Designing a minibinder against a TACK group nucleotidyltransferase domain-containing protein

The starting design was a helical minibinder of 73 residues, set against a nucleotidyltransferase domain-containing protein from the TACK group of archaea. All structures here were modeled, and every binding outcome is a prediction drawn from those models.

The target, possibly one domain of a longer protein: MRRRSSNSVKIFYPRYDRDYIIETLKRKFKELGKKYNIKLAILFGSYATGKFTASSDIDILVVHDSKKRNLYRRLRIELNLMGIELHIYKINEYRRLKGRINKMIKGGVLLYSSDRL

The starting binder: NEKLKKFYEKAIEYLKKMYVNGESEKVLKEITLELMALADEGFTKEDYERFSKFSFADLIYILKKMVEEVFSQ

This is the structural model for those sequences.
Amino acid sequence: MRRRSSNSVKIFYPRYDRDYIIETLKRKFKELGKKYNIKLAILFGSYATGKFTASSDIDILVVHDSKKRNLYRRLRIELNLMGIELHIYKINEYRRLKGRINKMIKGGVLLYSSDRL
Amino acid sequence: NEKLKKFYEKAIEYLKKMYVNGESEKVLKEITLELMALADEGFTKEDYERFSKFSFADLIYILKKMVEEVFSQ
């Protein structure tokens, strides 16, 4: 077996393009939205504004009415992207906190919306 | 070395399943770090300390990429 370089750390720090991230997330949430009864998904923060670095988190709002346990862990695994930071709210929490959430996601990019939000 | 590659692929899938099922993230991260150290002969103590700060989901992503590189042509 041929040995590999010890610089594996550099290989595993992908630099995501903003357009790539948006298109990838839209595709993934199209399927995940039905699977987990997701009502709204919005990309926000540095990736939405374009002011990100390689170490920046990919901040995603997720509003849902899912009955699945461990939704955070399920989405984190299924999104399969480095540096995801999920902000998950049940639909009732979202409605109660909408003013504060709307300030947080200002300038965000819509990834997914169900017809019944 | 297909047998060893399949071992890592199965281990990754079991770790993901345990994570989704609510197992301790600290425990799963420790196992993942040991697998990373096993998969990469050049994995240093500094790498271990650096990677220990990542989330489990990020470590699994990294381990998958390491396995793909180690066992690629």
């Amino acid at each position: 077996m041929r040995r590999r370089s010890s610089n594996s750390v550099k290989i595993f720090y992908p630099r995501y393009d903003r357009d790539y991230i948006i298109e990838t997330l839209k595709r993934k949430f199209k399927e995940l939205g039905k699977k987990y009864n997701i009502k709204l998904a919005i990309l926000f923060g540095s990736y939405a504004t374009g002011k990100f670095t390689a170490s920046s988190d990919i901040d995603i709002l997720v509003v849902h009415d899912s009955k699945k346990r461990n939704l955070y862990r399920r989405l984190r695994i299924e999104l399969n992207l480095m540096g995801i930071e999920l902000h998950i709210y049940k639909i009732n929490e979202y409605r109660r906190l909408k003013g504060r959430i709307n300030k947080m996601i200002k300038g965000g990019v819509l990834l997914y919306s169900s017809d019944r939000l | 070395n297909e047998k060893l590659k399949k071992f890592y692929e199965k281990a990754i899938e079991y770790l993901k399943k345990m994570y989704v099922n609510g197992e301790s993230e600290k425990v799963l991260k420790e196992i993942t770090l040991e697998l990373m150290a096993l998969a990469d002969e050049g994995f240093t103590k500094e790498d271990y300390e650096r990677f220990s700060k990542f989330s489990f989901a990020d470590l699994i992503y990294i381990l998958k990429k390491m396995v793909e590189e180690v066992f690629s042509q």

The binder sat mainly on helices 1 and 4. From helix 1 and the following loop, Lys16, Tyr19, Val20 and Glu23 met the target's Asn70 and its helical Arg73, Arg74 and Ile77. On helix 4, Ala57 and Asp58 met target Arg76, while Tyr61, Ile62 and Met66, with the nearby Phe54, covered the target loop residues Phe12, Tyr13, Asn80 and Met82.

The first variant combined Lys16Val and Asp58Leu. Lys16 had rested on target Ile77, while Asp58 had formed a salt bridge with target Arg76, touched Met82 and hydrogen-bonded to the Gly83 backbone. The variant was predicted to be a much weaker binder, and it could not be placed reliably. Leucine can make neither of the aspartate's polar interactions, a likely cost, although Val16 may have contributed.

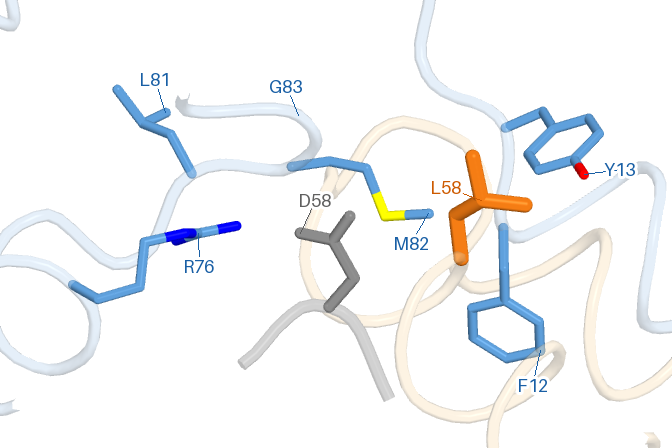
Asp58Leu overlaid on the earlier pose near target Arg76, Met82 and Gly83, with the old side chain gray, the new one orange and target residues blue. Here and below, any dashes link polar atoms that lie close in one sampled model; the text counts only contacts that most of the models share.

Next came Gly22Glu with Gly42Gln, both in loops. Gly22 had grazed target Asn70 and Arg73, and Gly42 had no stable contact. The model estimated that the pair sharply diminished binding. Glu22 hydrogen-bonded to Asn70 and Gln42 stayed clear, but the binder shifted and its Ile62 left target Phe12. Glycine permits backbone angles that other residues resist, so either loop may have been strained.

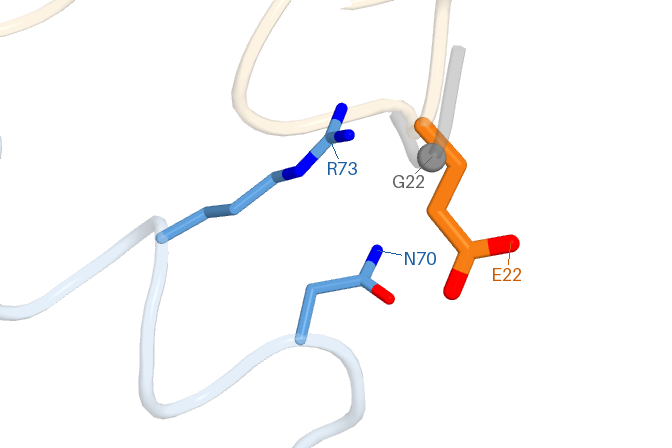
Gly22Glu beside target Asn70 and Arg73.

Asp47Leu was then paired with Ile62Phe. Asp47, on helix 3, had made no lasting contact, whereas Ile62 had lain against target Phe12 and Met82. This variant showed a loss in predicted affinity. Leu47 reached target Val9, and Phe62 kept only Met82. The ring may have been too bulky for its place.

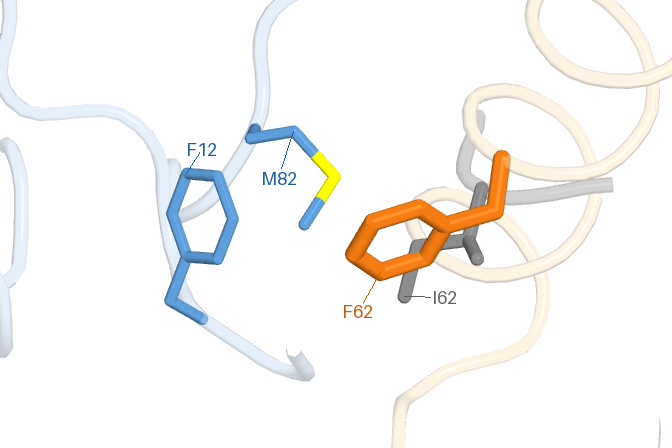
Ile62Phe with target Phe12 and Met82.

Asp47Leu returned with Glu69Ile, at a helix 4 position that had only brushed target Ile11. As I read the prediction, this was a non-event for binding. Leu47 again found Val9, and Ile69 skimmed target Ser8. Since Leu47 was tolerated here, Phe62 became the likelier culprit in the previous variant.

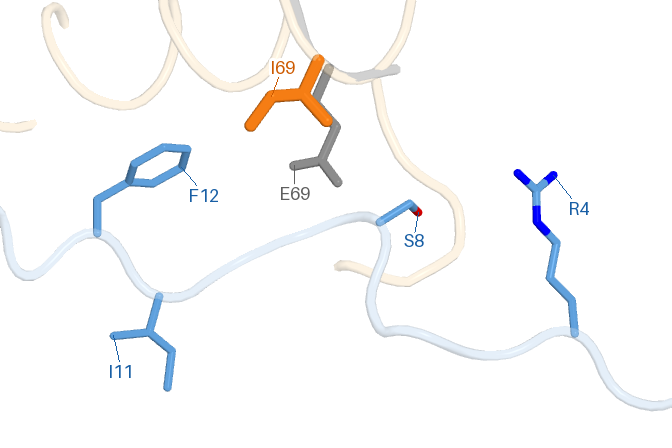
Glu69Ile near target Ser8, Ile11 and Phe12.

Ile62Val, on its own, shortened the side chain that touched target Phe12 and Met82. Under this edit, modeled binding was essentially unaffected. Val62 kept only Met82, and the binder shifted so that its Asp40 met target Val9. The Phe12 contact thus seemed dispensable, which pointed to size or shape as the trouble with phenylalanine.

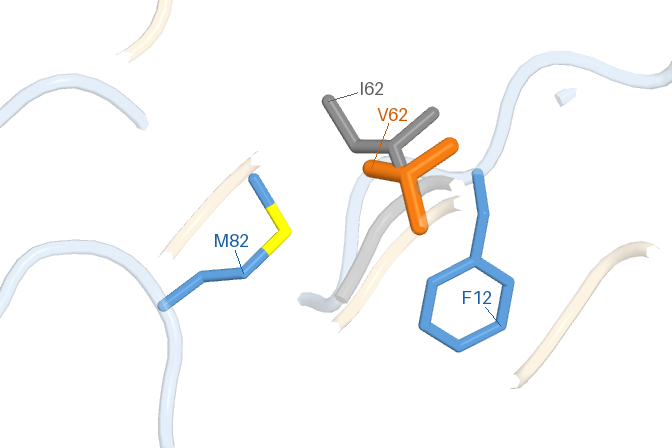
Ile62Val with target Phe12 and Met82.

Tyr19Arg and Val20Leu changed neighbors on helix 1. Tyr19 had lain across target Arg73 and Ile77, and Val20 against Arg74, with backbone hydrogen bonds to Arg73 and Asn70 respectively. Once both edits were in, expected affinity was far lower, and no dependable pose emerged. Arg19 would bring positive charge to an arginine-rich helix and Leu20 might crowd it, but their effects could not be separated.

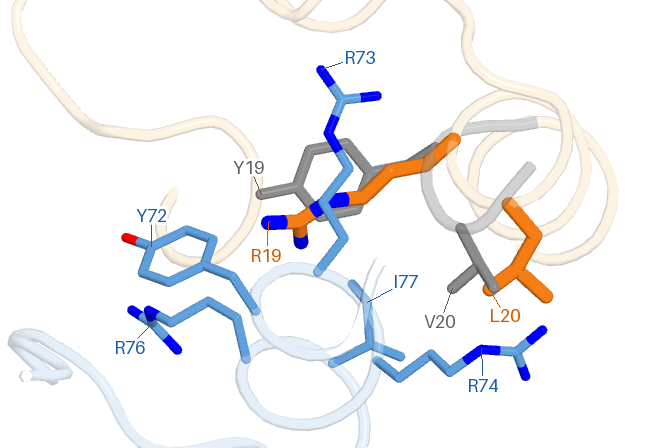
Tyr19Arg and Val20Leu overlaid on the earlier pose near target Arg73, Arg74 and Ile77.

Val20Tyr edited only the valine lying against target Arg74. Relative to the current lead, still the starting design, it was computed to be a much weaker binder. Tyr20 preserved the Asn70 backbone bond and the Arg74 contact, and even added Ile77, so the contacts did not explain the loss. With the leucine result, it suggested that this site prefers a compact side chain.

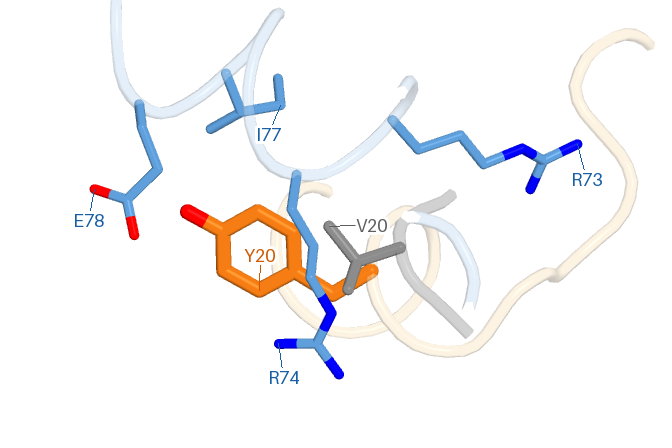
Val20Tyr among target Arg73, Arg74, Ile77 and Glu78.

Phe56Leu replaced a helix 4 ring that just grazed target Ile77. The model estimated that it diminished binding. Leu56 had no persistent target contact. So light a touch seems a thin explanation, and the ring may also have supported the binder's own helix packing.

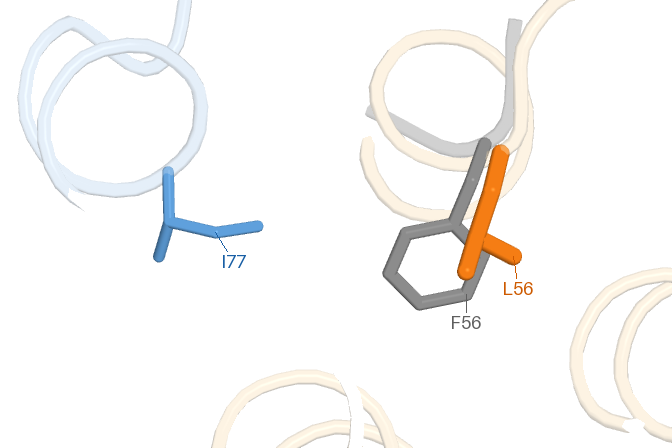
Phe56Leu near target Ile77.

Asn21Asp and Ala57Glu followed. Asn21, on helix 1, had been at the fringe of target Asn70, and Ala57 had sat against Arg76. The result was a large loss in predicted affinity, with the binder's position left uncertain. Acids might seem suited to this basic surface, but glutamate may not fit where alanine did. Asp21 could also have been responsible.

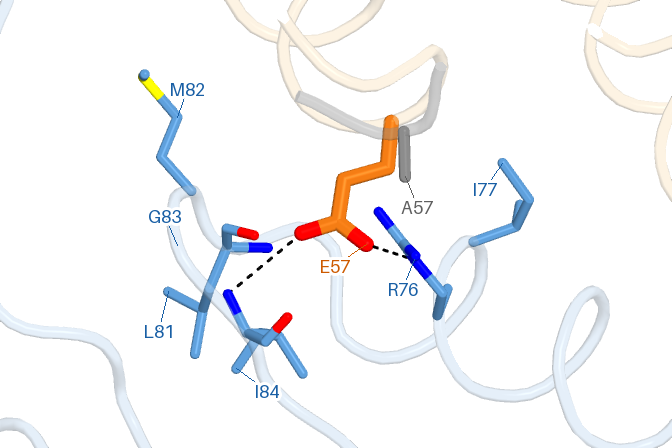
Ala57Glu near target Arg76, Ile77 and Met82.

Glu41Pro altered a loop residue with no regular target contact. The way I see it, the prediction made this neutral for binding. Pro41 also stayed off the target, while binder Met66 picked up target Val9. The loop apparently tolerated a stiffer backbone here.

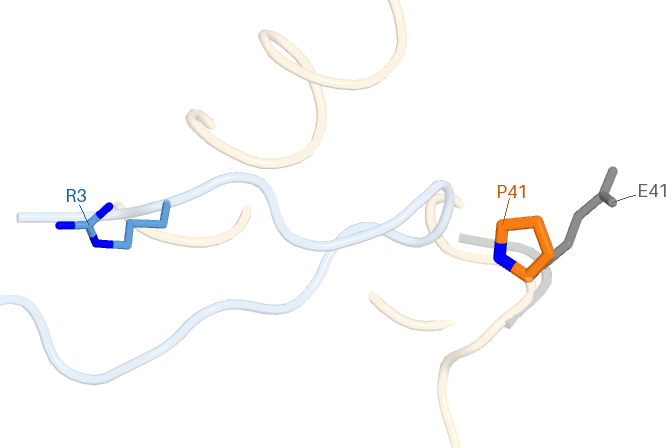
Glu41Pro near target Arg3.

Met66Gly removed a helix 4 side chain that had leaned on target Phe12. Under this edit, modeled binding was far worse, and the complex had no trustworthy arrangement. Glycine favors helices poorly and leaves nothing to pack, so the damage may have been to the binder's own structure more than to that contact.

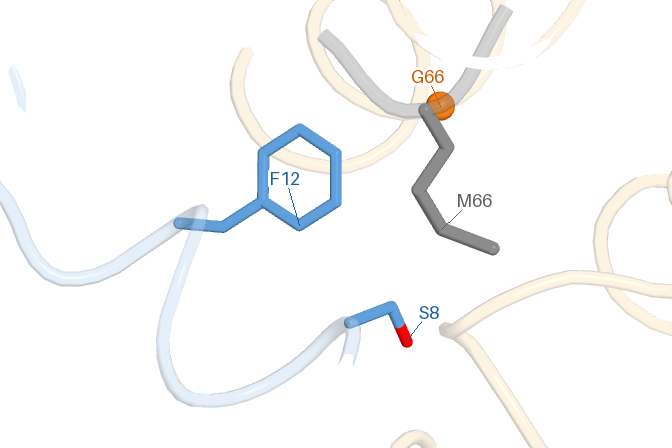
Met66Gly overlaid on the earlier pose near target Ser8 and Phe12.

Asp40Tyr put a ring at a loop position that had no consistent contact. With it in the sequence, expected affinity was about unchanged. Tyr40 lay on target Arg4 and Val9, binder Phe43 and Asp47 also reached Val9, and Asp47 hydrogen-bonded to its backbone. This N-terminal stretch of the target may be too mobile to reward extra contacts.

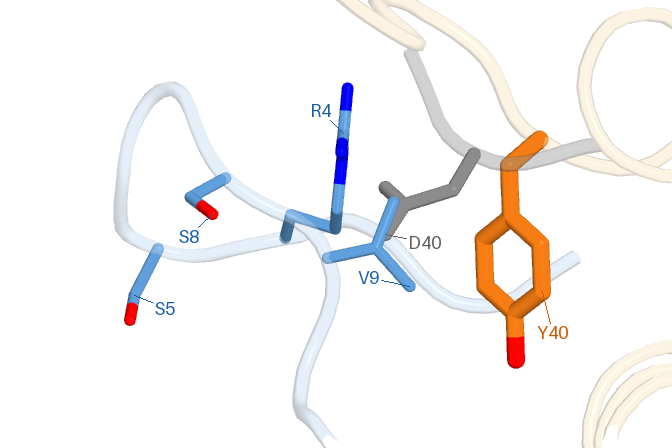
Asp40Tyr beside target Arg4, Ser5, Ser8 and Val9.

Lys3Glu came with Met66Ile. Lys3, on helix 1, had been away from the interface, and Met66 had contacted target Phe12. The variant was predicted to be a stronger binder and became the current lead. The pose shifted, yet neither new residue held a target contact, so their contacts did not account for the gain. Isoleucine may preserve internal packing that glycine could not, and Glu3 may suit both the start of a helix and a positively charged target. Neither edit was tested alone.

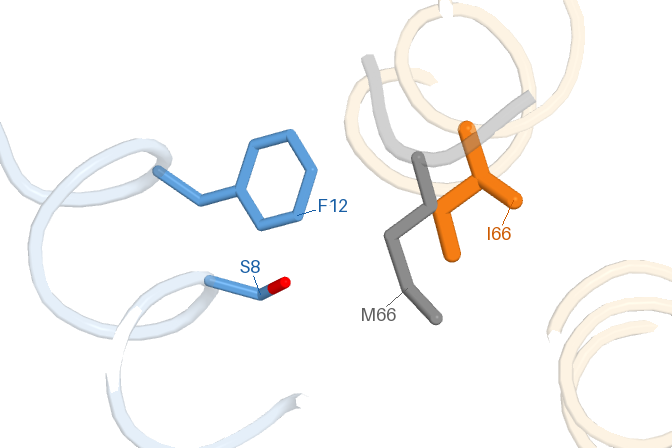
Met66Ile near target Ser8 and Phe12.

On that background, Lys64Gln changed a helix 4 residue that had only skirted target Asn80. The model estimated that it boosted binding, and it joined Glu3 and Ile66 in the current lead. Gln64 hydrogen-bonded to Asn80, and binder Tyr61 gained a hydrogen bond to target Tyr16. The neutral amide probably made a better partner for asparagine while removing a positive charge near a basic surface.

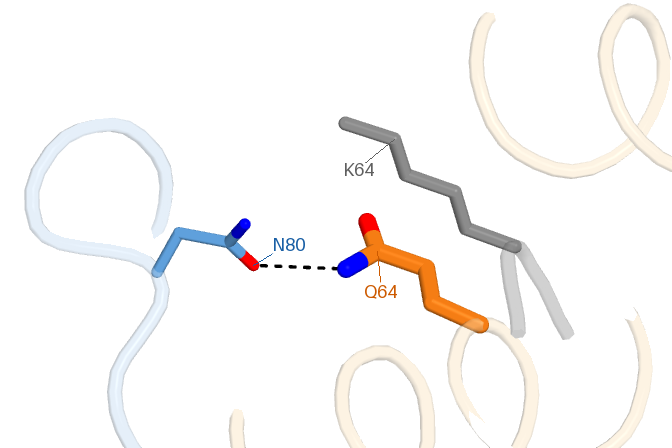
Lys64Gln beside target Asn80.

Asp40Tyr was then retried with Arg50Tyr. In the current lead, Asp40 had lightly touched target Asn7 and Ser8, and Arg50, on helix 3, had brushed Ile11 and Tyr13. Predicted affinity showed no real change. Tyr40 hydrogen-bonded to target Arg4 and packed against it and Phe12, while Tyr50 made no firm contact. Again, contacts near the target's N-terminus seemed to add little.

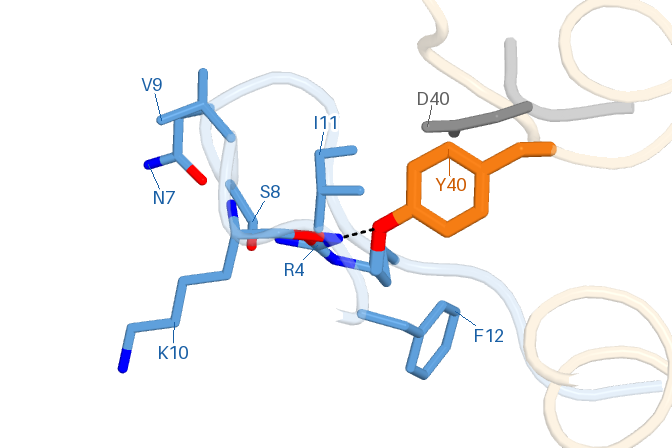
Asp40Tyr near target Arg4, Asn7, Ser8 and Phe12.

Ile62Val was also revisited, with Ile62 now touching only target Met82. I read the prediction as another non-event, and the edit was not kept. Val62 contacted both Met82 and Phe12. Having now lost and gained Phe12 with similar outcomes, this position seemed indifferent to that contact.

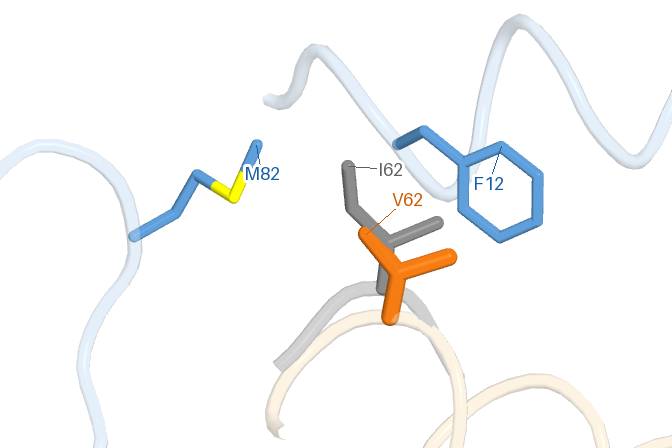
Ile62Val in the current lead, with target Phe12 and Met82.

The best design overall carried Lys3Glu, Lys64Gln and Met66Ile. It was predicted to bind better than the start, with a confidently modeled interface.

Its sequence: NEELKKFYEKAIEYLKKMYVNGESEKVLKEITLELMALADEGFTKEDYERFSKFSFADLIYILQKIVEEVFSQ

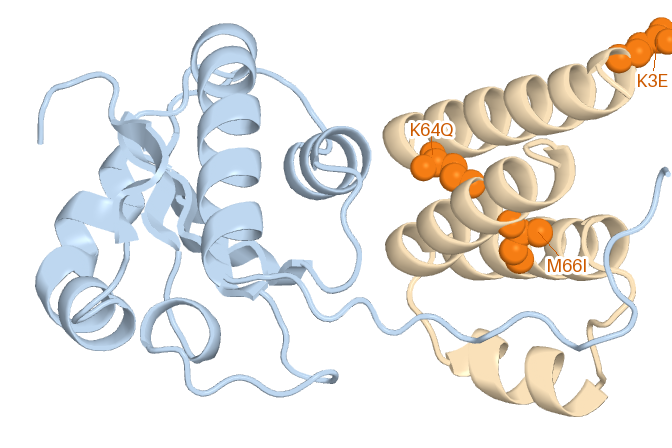
The final complex, with the target pale blue, the binder pale orange and the side chains that differ from the start as orange spheres.

The predictions favor a binder that holds both the target's Arg73 to Ile77 helix and its Asn80 to Gly83 loop. On helix 1, that means keeping Lys16 and aromatic Tyr19 against target Ile77, a compact Val20 at Arg74, and the backbone bonds to Asn70 and Arg73. Around helix 4, they favor a small Ala57 and acidic Asp58 at target Arg76, aromatic Phe54 and Tyr61 with isoleucine or valine at 62 around Met82, the Phe56 ring near Ile77, and a neutral glutamine at 64 for Asn80. Isoleucine at 66 and glutamate at 3 were favored as a pair.

The clearest things to avoid are tyrosine at binder position 20, leucine at 56 and glycine at 66. Paired edits also argue, less certainly, against losing the acid at 58, placing arginine at 19, enlarging 57 or 62, and replacing the loop glycines. Extra contacts with the target's N-terminal stretch brought no predicted benefit on their own.